Mutating a nanobody against CutA

A methionine at the very start of the chain marks this site on CutA, a bacterial divalent-cation tolerance protein. Near it lie a helical surface and the target's C-terminal tail. Every structure here is a model, and every effect on binding is a prediction drawn from such models.

Target: MKFLFVYVTCKDRAEALNVGRAVVEARLAACANIIDGMDSIYWWQGELQVEKEAILIMKSRRDLFAELTAKVKSVHSYQVPCVVALPIEAGNEDYLNWLMAETKAIDMTK

Starting nanobody: QVQLQESGGGLVQAGGSLRLSCAASGSTGNFDWMGWYRQAPGKQREFVAISDDDDSYYAGSVKGRFTISRDNAKNTVYLQMNSLEPEDTAVYYCNVGLDEESYWGQGTQVTVSA

Numbering runs sequentially along each chain, not by an antibody scheme. Initially, the nanobody's Trp33, Ile50 and Asp52 surround target Met1, its Phe47 and Tyr57 cover hydrophobic patches, and its Trp104 lies against the tail. Each variant is made from the current lead, the best design so far, and compared with it.

(1) Here Y58F with S102I is examined. Predicted binding is greatly diminished, and no reliable complex emerges. Tyr58 in CDR2 hydrogen-bonds to target Asn97 through its backbone, which phenylalanine retains. Ser102 in CDR3 only grazes target Ile106, so a branched replacement may crowd the tail, though neither mutation is isolated.

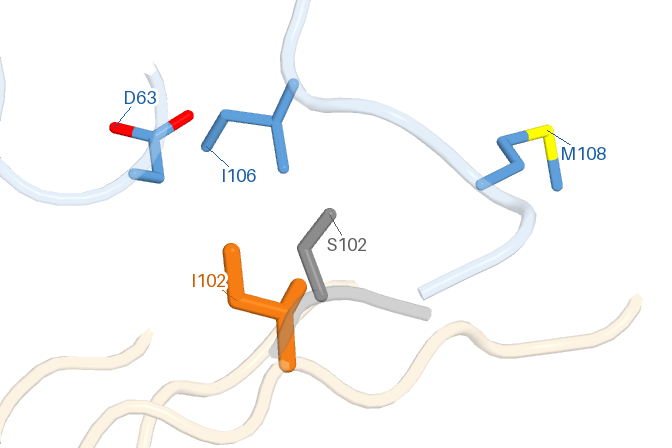
S102I near target Asp63, Ile106 and Met108, with the old side chain gray, the new one orange and target residues blue. Only one of the repeated predictions is pictured each time, with dashes for its possible hydrogen bonds; some don't hold up in repeat predictions, and the text doesn't count them.

(2) The Y57L/S102D variant is predicted to bind far more weakly than the current lead. The ring of Tyr57 in CDR2 rests on target Phe3 and Leu96, a surface leucine may cover poorly, while Asp102 would bring charge near hydrophobic target Ile106. Without a dependable model, either explanation remains possible.

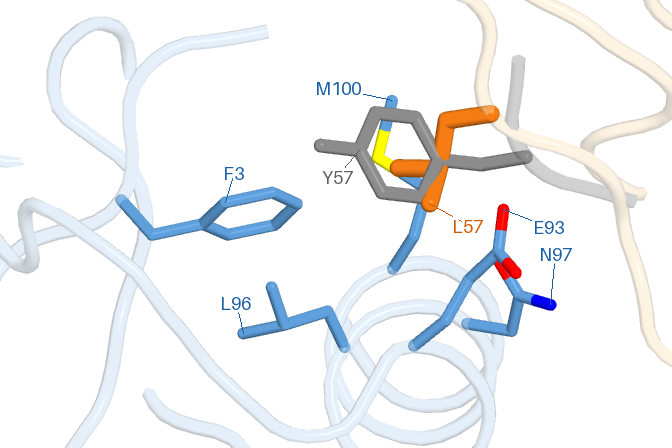
Y57L beside target Phe3, Leu96 and Met100.

(3) Predicted binding after D52N and S56R, both in CDR2: essentially unchanged. Asn52 keeps the aspartate's hydrogen bond to the backbone of target Met1 and adds packing there, suggesting that the charge is dispensable. Arg56, like serine, only brushes target Glu93, and Phe47 loses contact with target Ala101. The starting design stays.

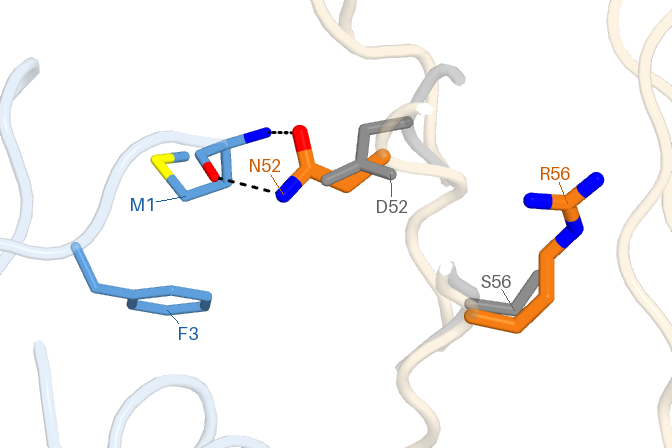
D52N and S56R, with target Met1 and Phe3.

(4) The Y57S and Y58F substitutions together sharply reduce predicted affinity, leaving the binding mode uncertain. Serine is too small to replace a ring against target Phe3 and Leu96. That loss seems a likelier cause than removing the hydroxyl of Tyr58, whose bond to the target uses the backbone.

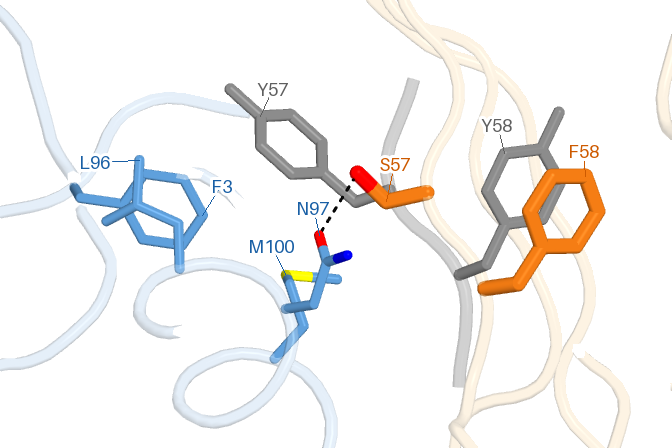
Y57S and Y58F near target Phe3, Leu96 and Asn97.

(5) Here G97Y with E100D, both in CDR3, is examined. Predicted binding is enhanced. Gly97 had no stable contact, whereas Tyr97 packs against target Asp63. The shorter Asp100 gives up the glutamate's packing and salt bridge with target Arg62, and Ile50 leaves target Met1. The new ring plausibly outweighs these losses, and the pair becomes the current lead.

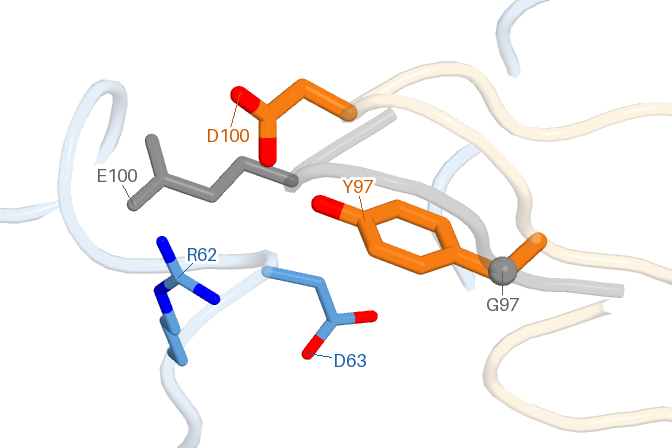
G97Y and E100D beside target Arg62 and Asp63.

(6) The S102G variant is a stronger predicted binder and is carried forward. Serine lay against target Ile106; glycine instead makes a backbone hydrogen bond to target Thr109, and Trp33 now reaches Ile106. Removing the side chain probably lets CDR3 settle more comfortably against the tail.

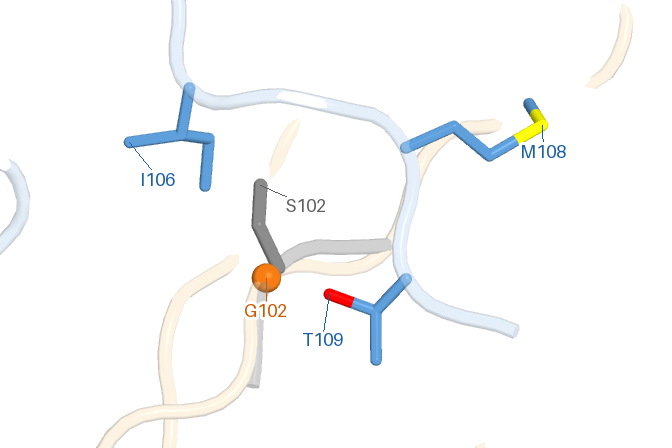
S102G beside target Ile106, Met108 and Thr109.

(7) Predicted binding after I50L and Y58F: about the same, so neither is kept. Leu50 in CDR2 offers target Met1 similar hydrophobic packing, and Phe58 preserves the backbone bond to target Asn97. Tyr57 gains target Met100 while Trp33 loses target Ile106. This tolerance of Phe58 points toward its partner mutations in variants 1 and 4.

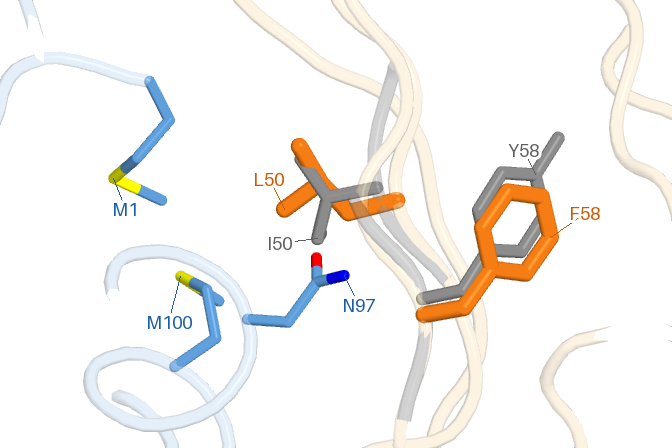
I50L and Y58F near target Met1, Asn97 and Met100.

(8) The D32E and W33Y substitutions in CDR1 enhance predicted affinity. Trp33 packed on target Met1 and Ile106; Tyr33 keeps Met1 and both contacts and hydrogen-bonds to target Asp63, an acid well suited to a hydroxyl donor. Residue 32 merely shifts its light touch from target Met1 to Lys2, and Ile50 gains target Met100. The tyrosine looks the likelier contributor, and both mutations are retained.

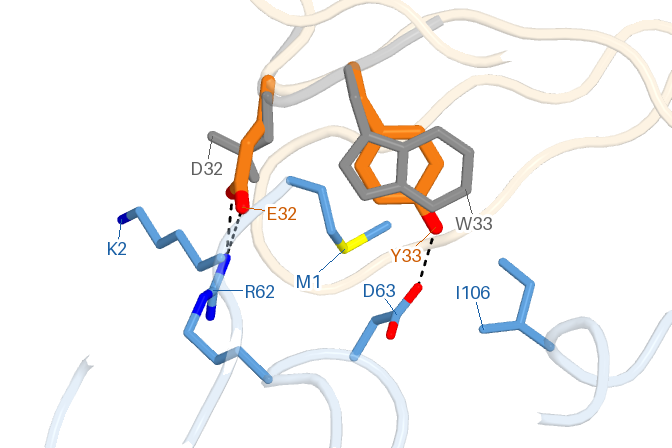
D32E and W33Y among target Met1, Lys2, Arg62 and Asp63.

(9) Here D52E with G102R is examined. Predicted binding is severely diminished, with no credible arrangement of the partners. The longer Glu52 may overshoot the target Met1 backbone that aspartate bonds to, and arginine adds considerable bulk where glycine skims target Ile106.

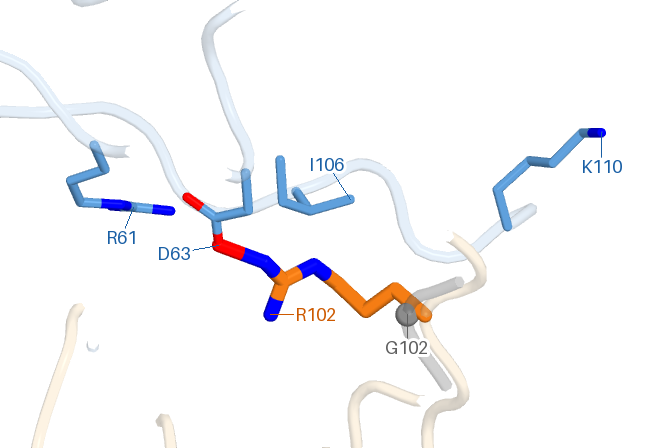
G102R near target Arg61, Asp63, Ile106 and Lys110.

(10) The D100N/E101G variant is no different from the current lead in predicted binding and is set aside. Neither CDR3 acid holds a steady contact in the lead's model. Asn100 just reaches target Arg62 and Thr109, and Gly101 grazes Thr109, consistent with a loosely engaged stretch of loop.

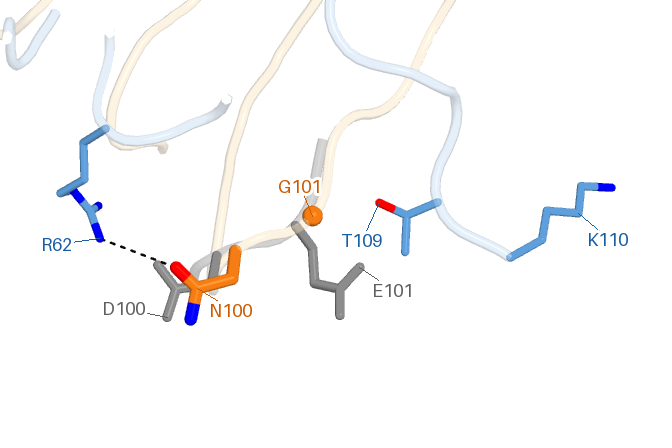
D100N and E101G near target Arg62, Thr109 and Lys110.

(11) Predicted binding after Y33T and Y97W: greatly reduced, with no trustworthy complex. Threonine has a hydroxyl but probably lacks the reach to bridge target Met1 and Asp63 as Tyr33 does. Tryptophan may also be too large where Tyr97 fits against target Asp63 and Ile106.

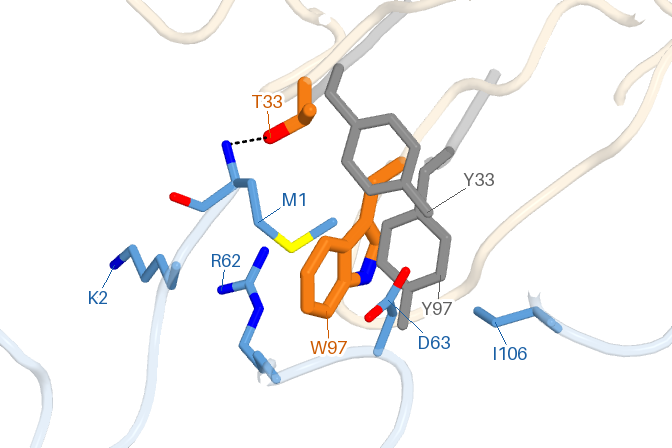
Y33T and Y97W near target Met1, Asp63 and Ile106.

(12) The Y33I and E101Y substitutions strongly reduce predicted affinity. Ile33 packs on target Ile106 but forfeits Met1 and the hydrogen bond to Asp63. The formerly unengaged residue 101 now lies against target Thr109 and Lys110, and Ile50 and Asp52 gain packing on target Met1. These additions apparently cannot replace what Tyr33 supplied.

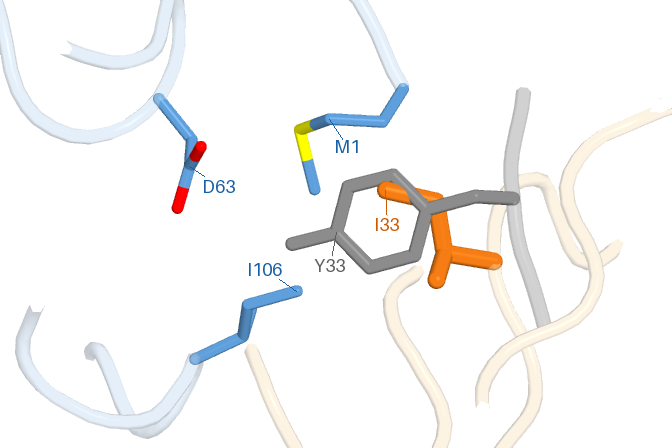
Y33I near target Met1, Asp63 and Ile106.

(13) Here Y33F with G102Y is examined. Predicted binding is much diminished, and the nanobody finds no convincing placement. Phe33 keeps the ring but cannot hydrogen-bond to target Asp63, while Tyr102 may crowd target Ile106. The pairing leaves the value of the Tyr33 hydroxyl itself unresolved.

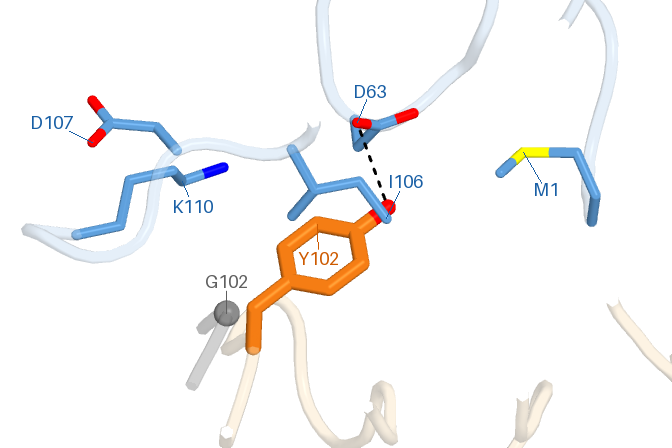
G102Y near target Asp63, Ile106, Asp107 and Lys110.

(14) The Y33K/Y57M variant is a far weaker predicted binder, without a dependable complex. Lysine could in principle pair with target Asp63, and methionine is hydrophobic enough for target Met1, Phe3 and Leu96. Both are flexible, however, and may substitute poorly for flat, rigid rings.

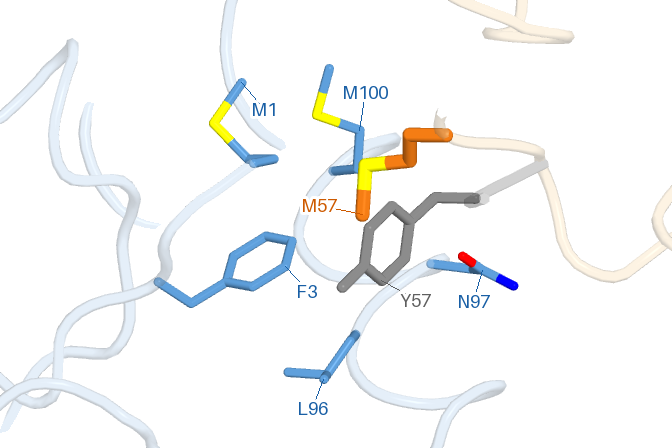
Y57M near target Met1, Phe3 and Leu96.

(15) Predicted binding after D52G and N95V: improved, giving a new current lead. Asn95 in CDR3 hardly met target Ile106, whereas hydrophobic Val95 packs against it. Gly52 gives up the hydrogen bond to the target Met1 backbone, but Asp55 takes over that role. Ile50 also gains Met1, and Tyr57 gains target Asn97. Either mutation, or both, may be responsible.

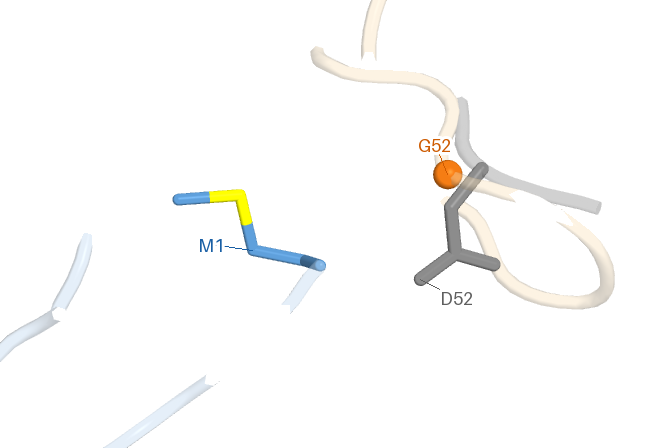
D52G beside target Met1.

(16) The Y33L substitution markedly reduces predicted affinity. Leucine still meets target Met1 but loses the packing and hydrogen bond at Asp63. Ile50 also leaves Met1, and Glu32 loses the packing on target Lys2 and salt bridge to Arg62 that it has in the current lead. This single mutation suggests that Tyr33 supports its neighbors as well as making its own contacts.

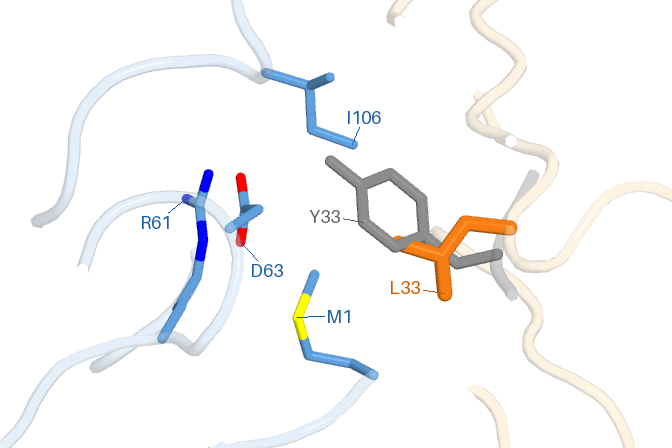
Y33L near target Met1, Arg61, Asp63 and Ile106.

(17) Here G52R with G102E is examined. Predicted binding is drastically diminished, and no reliable complex forms. Gly52 sits lightly against target Met1, and Gly102 bonds through its backbone to target Thr109. Long, charged side chains may obstruct either approach.

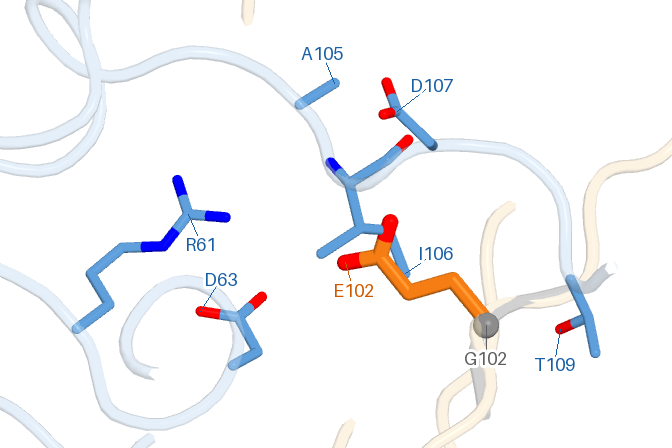
G102E, with the variant superimposed on the earlier design's pose, near target Asp63, Ile106 and Thr109.

The best design is variant 15, which carries D32E, W33Y, D52G, N95V, G97Y, E100D and S102G. It is predicted to bind far better than the starting nanobody, and its interface is modeled with confidence.

Final nanobody: QVQLQESGGGLVQAGGSLRLSCAASGSTGNFEYMGWYRQAPGKQREFVAISGDDDSYYAGSVKGRFTISRDNAKNTVYLQMNSLEPEDTAVYYCVVYLDDEGYWGQGTQVTVSA

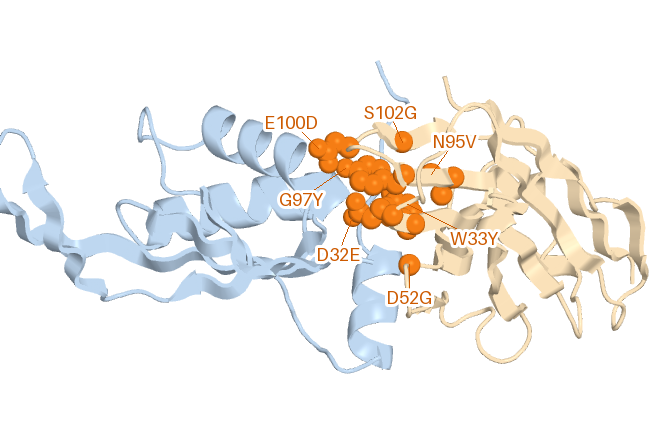
The final complex, with the target pale blue, the nanobody pale orange and side chains that differ from the start as orange spheres.

For this target, the predictions favor tyrosine at nanobody position 33, spanning target Met1 and Asp63, and an aromatic ring at 57 over target Phe3 and Leu96. Hydrophobic Phe47 and Ile50 cover target Met100. Val95, Tyr97 and Trp104 gather around target Ile106, while glycine at 102 lets the backbone reach target Thr109. In the final model, acidic Glu32 and Asp100 pair with target Arg62, Asp55 bonds to the target Met1 backbone, and Lys63 pairs with target Asp94.

Positions 56, 58, 100 and 101 tolerate the changes in variants 3, 7 and 10. The predictions disfavor nonaromatic residues at 33 and 57, long side chains at 52, and anything larger than serine at 102. Most of these warnings come from paired mutations; only the preferences for tyrosine over leucine at 33 and glycine over serine at 102 are tested alone.